Side-chain swaps in a nanobody against a 4-vinyl reductase domain protein

The target is a bacterial 4-vinyl reductase (4VR) domain-containing protein.

Target sequence: MQLVLDHKFDQKTGRHFINDTQIVFHCHHFTTLYTQLAIDAGKTALLANVAEENFLKILTDYYKQHGIESLDDKIEIACQYYSAIGLGTLEVCFIGKYSGEVKSANSHIEMGWIKKWSKYDKSVNYIGCGYVAAMFSAIFDNPLNSFHVEETKSIVKGDEYTMFKVVKN

Starting nanobody, numbered sequentially along the chain, as is the target: QVQLQESGGGLVQAGGSLRLSCAASAADIRDLIVGWYRQAPGKERAAAAAAFGRKRTSAADSVKGRFTISRDNAKNTVYLQMNSLKPEDTAVYYCAADDLDTDDGLYWGQGTQVTVSS

Modelled complex:
């Protein structure tokens, strides 16, 4: 299944749209900045939850609008969308209704973090955690906050790749 | 309600092979996410391999390249082919199914013992 990514630029208003959602382009440094600000404010759970809420709506609306029903197609679309918005790559190692593991060998948030701040002793990809939680909820038709996601491997801690572990609450 | 029956366990020397079977009843395995889990003595049950979707499979890093999961739809059976077995593969192996249409949790088989001697 191939993601439909319909980009339009309305020159009259100066607005970009992806699949009728207005977007603003920015470099990956903004996601690193959002992450650093959330860490400094002690609001990393809020950052993950805001990311989850946004992406749950996006993926759920996409699946409904395009009649995406099979597990395989939902996985493919969710992984393709993560890459299409510039967050990196996802590889689903296992996915079920109660748990899963998702690998990210190319993580633009974490590579941006390393470039700006060097390696770190804690994982930082709260936006990625929110996305993966949204992905599981969208695929299995669960509400927000149905899945807990944590990084069990992290590129910023020196691991070869980032690994998200998913457990249903 | 899905029911699962494992078979094919036993004693094998290191470097050997076994094929585990998981026969399903009361549901078509094509409508399930089916996985193999294992529990070594004194350890928590952990995923070893899974089959999901039409042709997606996964394996834990510790068994990648050695274990292969496959399906026989005509027999409604999922197989775990285990090659190049090591003593650390000694465990009870469980088949589990996740039915996408229910919230009943995972359906588990009874388990089959695999013992790898050095």
């Amino acid at each position: 299944m191939q993601l439909v990514l319909d980009h339009k630029f309305d020159q009259k208003t100066g607005r970009h749209f992806i699949n009728d959602t207005q977007i603003v382009f920015h470099c990956h440094h903004f996601t690193t900045l959002y992450t650093q600000l959330a860490i400094d404010a002690g609001k990393t759970a809020l950052l993950a939850n805001v990311a989850e809420e946004n992406f749950l709506k996006i993926l759920t609306d996409y699946y409904k609008q395009h009649g995406i029903e099979s597990l395989d197609d939902k996985i493919e679309i969710a992984c393709q969308y993560y890459s299409a918005i510039g967050l990196g790559t996802l590889e689903v190692c296992f996915i079920g209704k109660y748990s899963g593991e998702v690998k990210s060998a190319n993580s633009h948030i974490e590579m941006g973090w390393i470039k700006k701040w060097s390696k770190y002793d804690k994982s930082v990809n709260y936006i990625g955690c929110g996305y993966v939680a949204a992905m599981f909820s969208a695929i299995f038709d669960n509400p927000l906050n149905s899945f807990h996601v944590e990084e069990t491997k992290s590129i910023v801690k020196g691991d070869e790749y980032t690994m998200f572990k998913v457990v249903k609450n | 309600q899905v029911q699962l029956q494992e078979s094919g366990g036993g004693l094998v020397q290191a470097g050997g092979s076994l094929r585990l079977s998981c026969a399903a009843s009361a549901a078509d395995i094509r409508d399930l996410i089916v996985g193999w889990y294992r529990q070594a003595p004194g350890k928590e049950r952990a995923a070893a391999a899974a089959a999901f979707g039409r042709k997606r499979t996964s394996a834990a890093d510790s068994v990648k390249g050695r274990f292969t999961i496959s399906r026989d739809n005509a027999k409604n059976t999922v197989y775990l082919q285990m090659n190049s077995l090591k003593p650390e593969d000694t465990a009870v192996y469980y088949c589990a199914a996740d039915d996408l249409d229910t919230d009943d949790g995972l359906y588990w088989g009874q388990g089959t013992q695999v013992t790898v001697s050095s």

Every structure and binding effect described here is computed rather than measured.

Problem: Does swapping isoleucine 33 to leucine, in the nanobody's CDR1 loop, help or hinder binding?

Solution: It is predicted to hinder. The starting design remains the template, meaning the best design so far, on which each variant is built. Neither molecule has a reliable placement on the target, so contacts cannot explain why moving a side-chain branch matters.

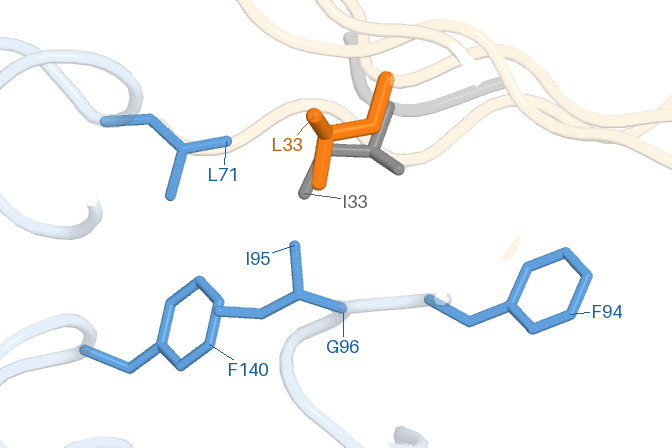
Isoleucine 33 to leucine with target Leu71, Phe94 and Phe140, showing the old side chain in gray, the new one in orange and target residues in blue. Dashes in these pictures mark polar contacts in a single prediction; the discussion ignores those that don't recur across predictions.

Problem: How does glycine 105 to tryptophan, in CDR3, affect the bound state?

Solution: The modelled bound state is destabilised, and the template stays. Tryptophan adds a bulky ring and restricts a flexible backbone, but the binding pose is uncertain before and after, so neither effect can be blamed.

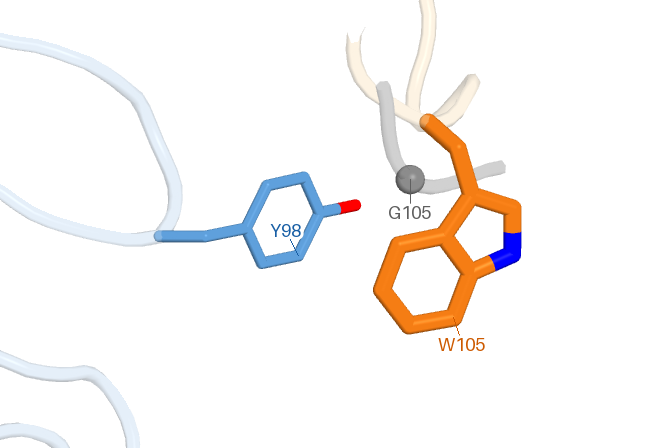
Glycine 105 to tryptophan, with target Tyr98.

Problem: What happens to binding with isoleucine 33 to phenylalanine in CDR1, plus phenylalanine 52 to tryptophan in CDR2?

Solution: Predicted binding gets weaker, and both swaps are dropped. Each enlarges a hydrophobic side chain, yet the nanobody still finds no dependable position. This variant cannot separate their effects.

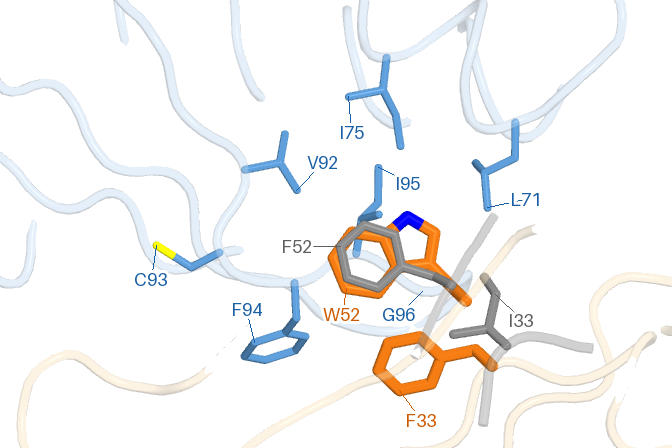
Isoleucine 33 to phenylalanine and phenylalanine 52 to tryptophan, with target Leu71, Ile75, Phe94 and Ile95.

Problem: Is glycine 105 to asparagine tolerated without loss of affinity?

Solution: No, computed affinity falls, so glycine stays. A modest polar side chain falls short at this CDR3 position, as the large aromatic did. There are no trustworthy contacts to show why.

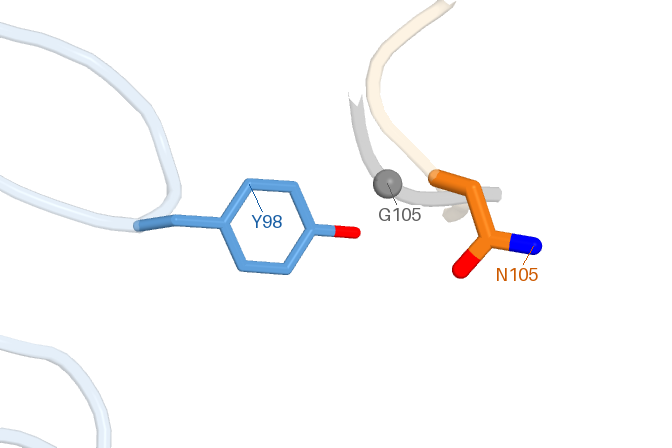
Glycine 105 to asparagine, with target Tyr98.

Problem: Is isoleucine 33 to phenylalanine, on its own, an improvement on the template?

Solution: No, it is a predicted step backward and is discarded. The CDR1 ring is therefore unfavorable even without tryptophan at 52, though the unresolved pose leaves the cause open.

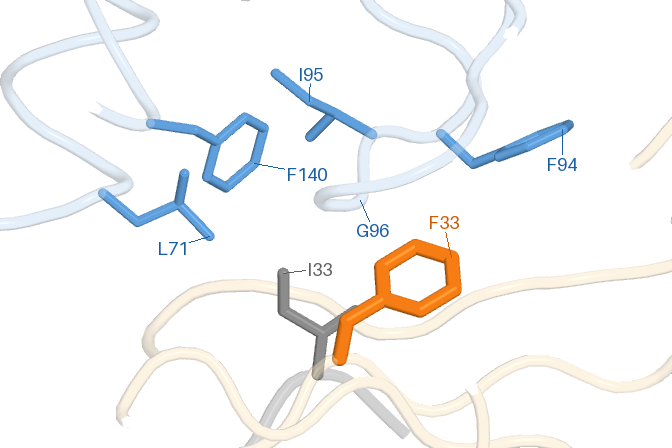
Isoleucine 33 to phenylalanine, with target Leu71, Phe94 and Phe140.

Problem: Does arginine 56 to isoleucine, in CDR2, make the nanobody bind more tightly?

Solution: No, it is expected to bind less tightly, so arginine stays. The swap trades a long, positive side chain for a branched hydrocarbon. Neither version docks convincingly, so no particular lost contact can be named.

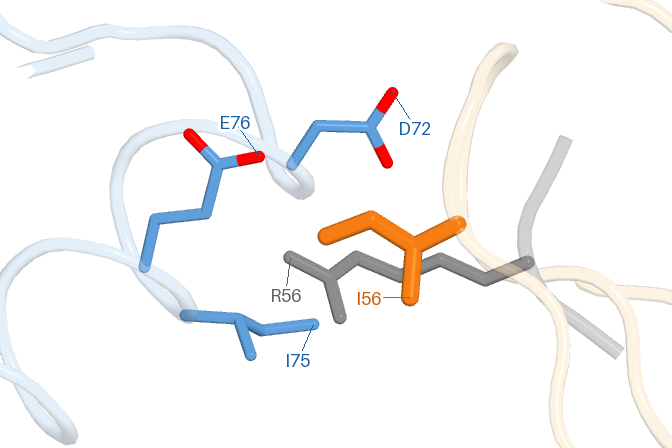
Arginine 56 to isoleucine, with target Asp72, Ile75 and Glu76.

Problem: What is the verdict on leucine 100 to serine, in CDR3?

Solution: A predicted hindrance, and the template is unchanged. Serine offers much less nonpolar surface than leucine. That could matter, but it is a guess while the nanobody's placement is in doubt.

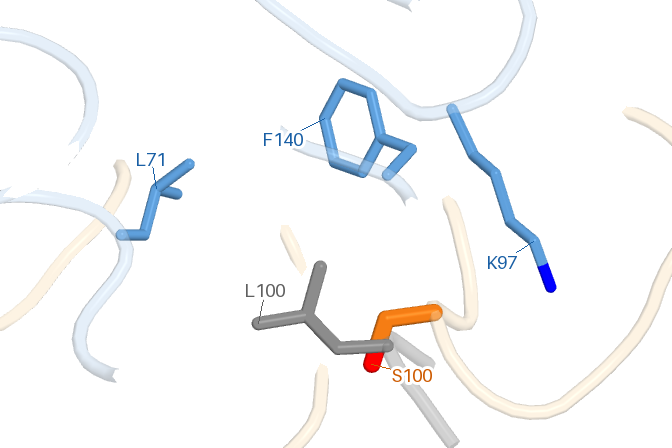
Leucine 100 to serine, with target Leu71, Lys97 and Phe140.

Problem: What does glycine 53 to phenylalanine, in CDR2, do to the complex?

Solution: It destabilises the modelled complex and is left behind. A ring needs room that glycine does not, and it limits how a loop can turn. With no credible pose for either design, the actual cause is unclear.

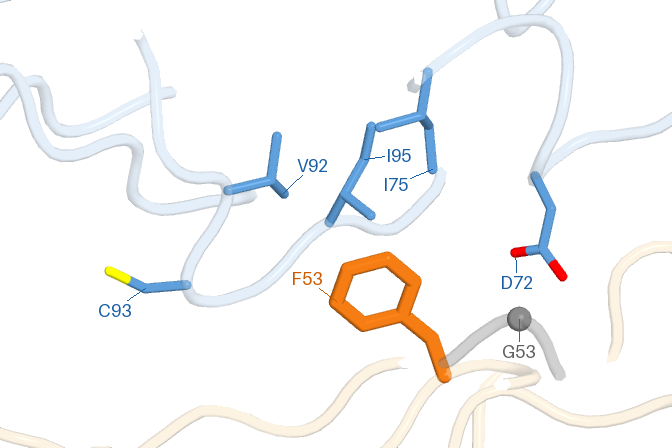
Glycine 53 to phenylalanine, with the old binder laid onto the new pose near target Asp72, Ile75 and Ile95.

Problem: Where does glycine 105 to alanine take binding?

Solution: Downward, by prediction, so glycine is retained. Even a methyl group is unwelcome here. Together with tryptophan and asparagine, this suggests that CDR3 benefits from glycine's backbone freedom, although no settled pose confirms it.

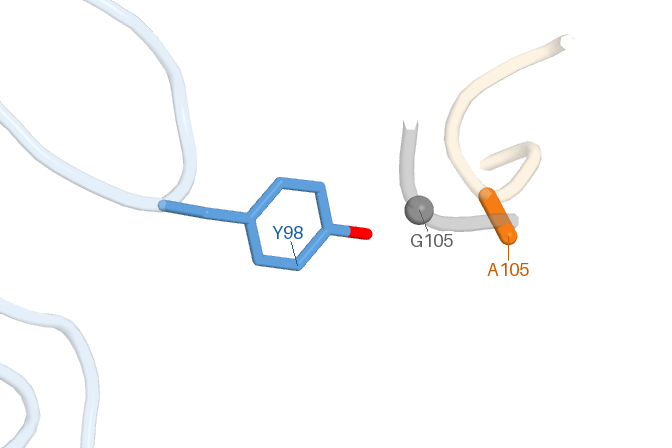
Glycine 105 to alanine, with target Tyr98.

Problem: Can CDR3 take leucine 106 to glutamine without losing affinity?

Solution: Yes, and predicted affinity improves greatly. This variant becomes the template. Where the leucine version had no reliable pose, the nanobody now settles into place, with Gln106 resting against the target's Tyr98.

Glutamine can lay its methylene groups along an aromatic ring while keeping a polar tip available to water, which may suit this target loop. That contact alone hardly explains so large a change.

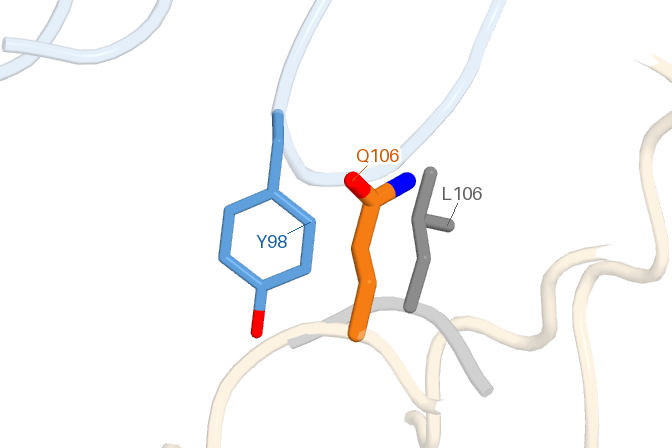
Leucine 106 to glutamine, with target Tyr98.

Problem: Does isoleucine 33 to threonine improve on the template?

Solution: No, the prediction is a step backward, and isoleucine stays. In the template, Ile33 nestles against the target's Leu71, Gly96 and Phe140. Threonine instead touches target Phe94 and hydrogen bonds to the backbone of Ile95. Elsewhere, the nanobody's Arg56 stops leaning on target Asp72.

The hydrogen bond apparently does not repay the lost hydrophobic contact. Leucine and phenylalanine also fared worse in the starting design, so isoleucine's shape probably matters as well as its greasiness.

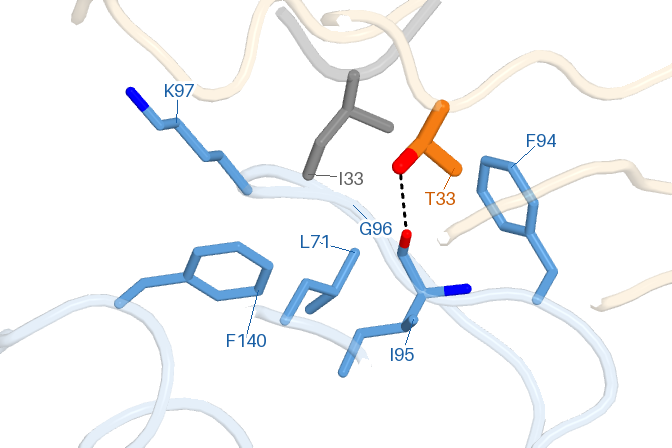
Isoleucine 33 to threonine, with target Leu71, Phe94, Ile95, Gly96 and Phe140.

Problem: Is binding tighter with phenylalanine 52 to methionine in CDR2, plus aspartate 98 to tyrosine in CDR3?

Solution: No, it is predicted to be far weaker, and both swaps are rejected. The template's Phe52 lies against the target's Leu71, Ile75 and Ile95. Its Asp98 contacts target Lys97 and Tyr98 and hydrogen bonds to the Lys97 backbone.

After the swaps, the nanobody no longer has a dependable pose. Replacing a small hydrogen bond acceptor with a bulky ring could disrupt CDR3, and methionine could fit the hydrophobic patch poorly, but neither swap is isolated.

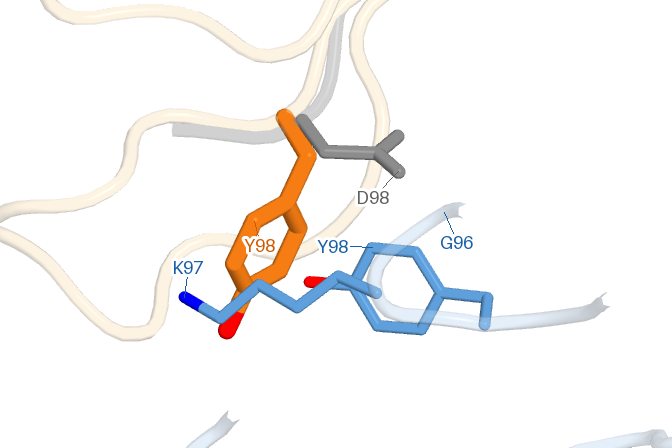
Aspartate 98 to tyrosine, with the variant laid onto the template's pose near target Gly96, Lys97 and Tyr98.

Problem: Do arginine 54 to glutamate and serine 58 to phenylalanine, both in CDR2, help or hinder?

Solution: They are a large predicted help, and the pair enters the template. Ser58 touched only the target's Cys93, whereas Phe58 also reaches Phe94 and Glu101. Arg54 merely grazed target Asp72, while Glu54 hydrogen bonds to it through its own backbone, despite bringing like charges close.

The nanobody's Ile33 and Phe52 gain contact with target Phe94, while its Tyr37 loses that contact and Arg56 no longer presses against target Asp72. Covering more of the target's strand with an aromatic ring is a plausible source of the gain, but the swaps come together and share the credit.

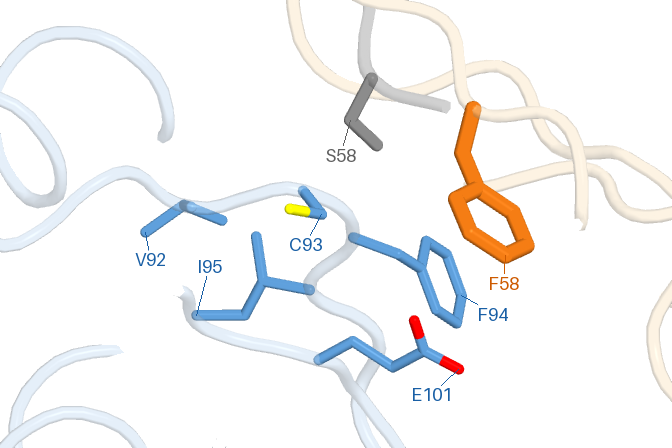
Serine 58 to phenylalanine, with target Cys93, Phe94 and Glu101.

Problem: How is the bound state affected by arginine 56 to histidine?

Solution: It is destabilised in the model, so arginine is kept. Arg56 forms salt bridges with Asp72 and Glu76 on a target helix and lies along Ile75. Histidine, shorter and mostly neutral, only touches and hydrogen bonds to Asp72.

The nanobody's Lys55 steps in to contact target Asp72 and pair with Glu76, and its Asp103 pairs with target Lys168. However, nanobody Ile33, Phe52 and Phe58 lose their respective contacts with target Phe94, Leu71 and Glu101. Since isoleucine also fell short at 56, a long, positive side chain seems to suit this acidic helix.

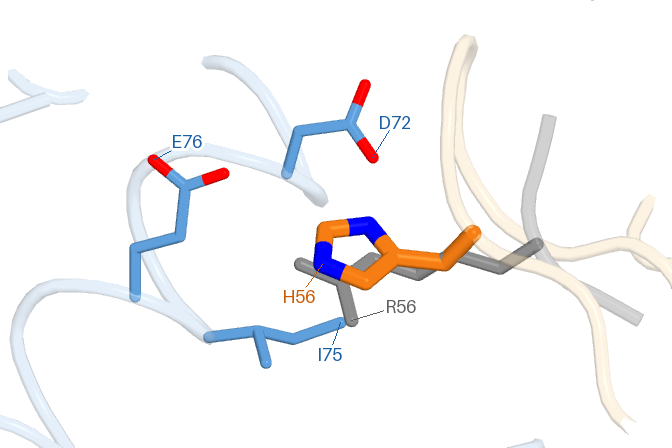
Arginine 56 to histidine, with target Asp72, Ile75 and Glu76.

Problem: What happens to binding with glutamine 106 to arginine?

Solution: Predicted binding is roughly unchanged, and glutamine stays in the template. Arginine rests on the target's Tyr98 just as glutamine does, though the nanobody's Phe52 slips away from target Leu71. Both side chains have a flexible stem and a polar end, which leucine lacks, so that combination may matter more than charge.

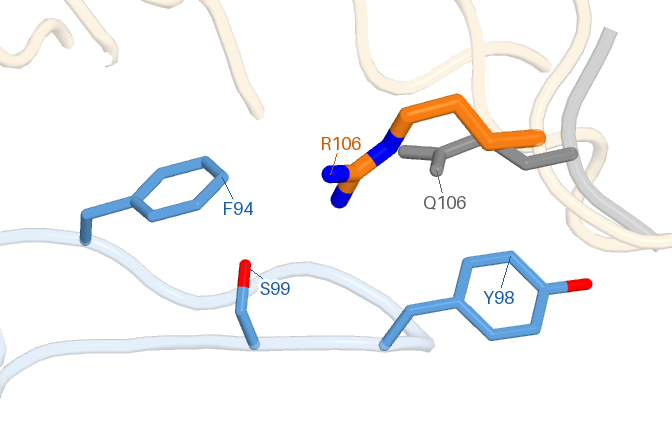
Glutamine 106 to arginine, with target Phe94, Tyr98 and Ser99.

Problem: Are threonine 102 to histidine and aspartate 103 to alanine, both in CDR3, tolerated?

Solution: Yes, with computed affinity about the same, so the template is not replaced. Position 102 hydrogen bonds to the target's Lys97 through its backbone, which histidine does as well as threonine. Alanine gives up Asp103's salt bridge to Lys97 and only brushes target Lys97 and Tyr98. The nanobody's Gly105 also loses its backbone hydrogen bond to Tyr98.

These links may be worth little, as is common where water competes for polar groups, although one swap could be masking the other.

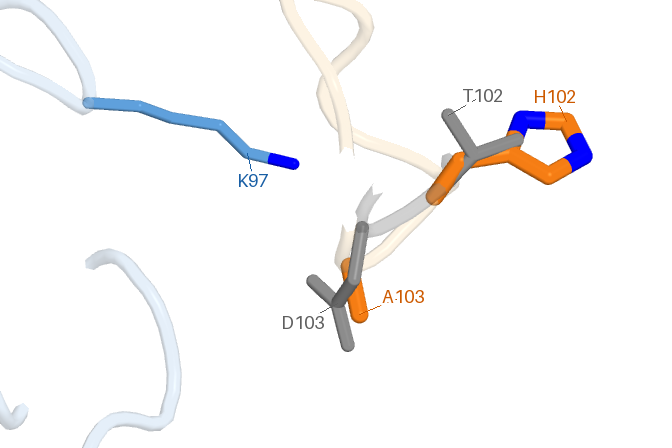
Threonine 102 to histidine and aspartate 103 to alanine, with target Lys97.

Problem: Is leucine 100 to valine a step up from the template?

Solution: No, the two are predicted to be roughly equal, and leucine remains. Either side chain sits against the target's Phe140. Given the earlier loss with serine, nonpolar character seems more important here than exact length.

The nanobody's Asp103 again loses its salt bridge to target Lys97, and Gly105 its hydrogen bond to target Tyr98, reinforcing the impression that both links are dispensable.

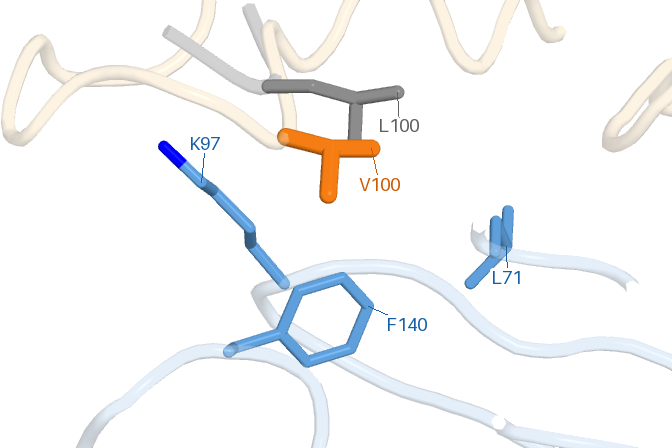
Leucine 100 to valine, with target Leu71, Lys97 and Phe140.

Problem: Does the nanobody bind more tightly with phenylalanine 52 to threonine?

Solution: Yes, it is predicted to, and this variant becomes the template. Phe52 spread across the target's Leu71, Ile75 and the stretch from Val92 to Ile95. Threonine keeps the Leu71 contact and adds a hydrogen bond to Asp72, matching a spot where nonpolar and acidic residues are neighbors.

The pose also shifts. Nanobody framework residues Tyr37 and Ala47 meet target Phe94 as Ile33 leaves it, and Phe58 now covers target Ile75, Val92 and Ile95. Nanobody Glu54 gains a hydrogen bond to target Ser70, while its backbone bond to Asp72 and Arg56's salt bridge to Asp72 are lost. The smaller side chain may let the whole surface seat better, something the bulkier tryptophan and methionine, tried only alongside other swaps, gave no sign of doing.

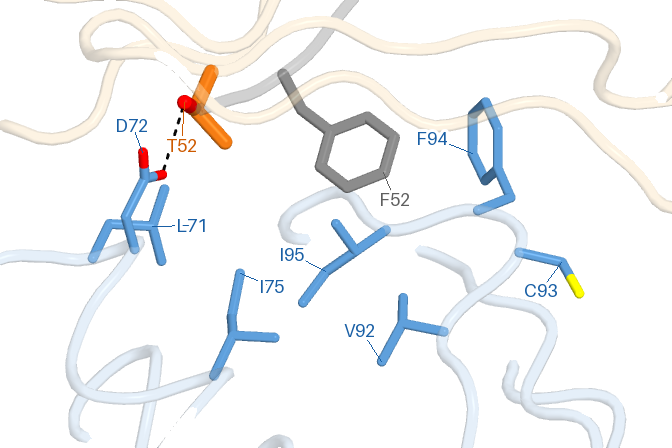
Phenylalanine 52 to threonine, with target Leu71, Asp72, Ile75, Phe94 and Ile95.

This is the best design overall, with a confidently modelled interface and far better predicted binding than the start. It carries leucine 106 to glutamine, arginine 54 to glutamate, serine 58 to phenylalanine and phenylalanine 52 to threonine.

Final nanobody: QVQLQESGGGLVQAGGSLRLSCAASAADIRDLIVGWYRQAPGKERAAAAAATGEKRTFAADSVKGRFTISRDNAKNTVYLQMNSLKPEDTAVYYCAADDLDTDDGQYWGQGTQVTVSS

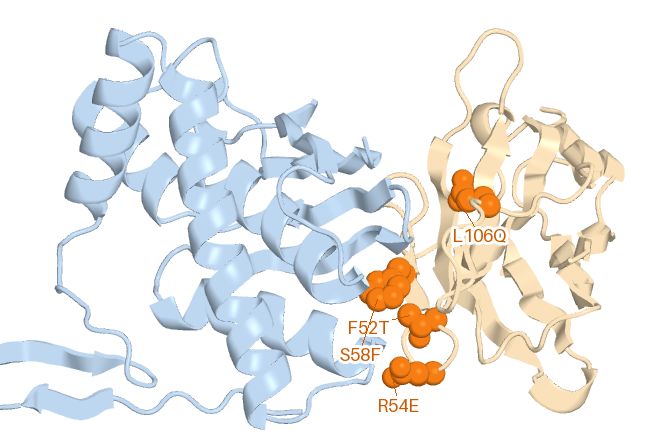
The whole final complex, with the target in pale blue, the binder in pale orange and the side chains that differ from the start as orange spheres.

The predictions favor a binder that covers the target's hydrophobic surface with well-sized side chains. That means isoleucine at 33 against target Leu71 and Phe140, leucine or valine at 100, and nanobody Tyr37, Ala47 and Ala50 around target Phe94. Phenylalanine at 58 and glutamate at 54 are favored as a pair. Around target Asp72, the preference is for a small hydroxyl-bearing threonine at 52 and arginine at 56, even though the final pose uses arginine's backbone and packing there instead of a salt bridge.

Along the target's strands, nanobody Ala59 and Ala60 bond backbone to backbone with Cys93, while nanobody Asp61 and Lys64 pair with Lys103 and Glu91 respectively. These positions are untested by swaps. At the target's Lys97 and Tyr98 loop, the predictions favor a CDR3 with aspartate at 98, glycine at 105 and a long, polar-tipped glutamine or arginine at 106, and they allow some freedom at 102 and 103.

They disfavor replacing Gly53 with a ring, putting tryptophan, asparagine or alanine at 105, serine at 100, isoleucine or histidine at 56, and leucine, phenylalanine or threonine at 33. Methionine at 52 combined with tyrosine at 98 is especially one to avoid.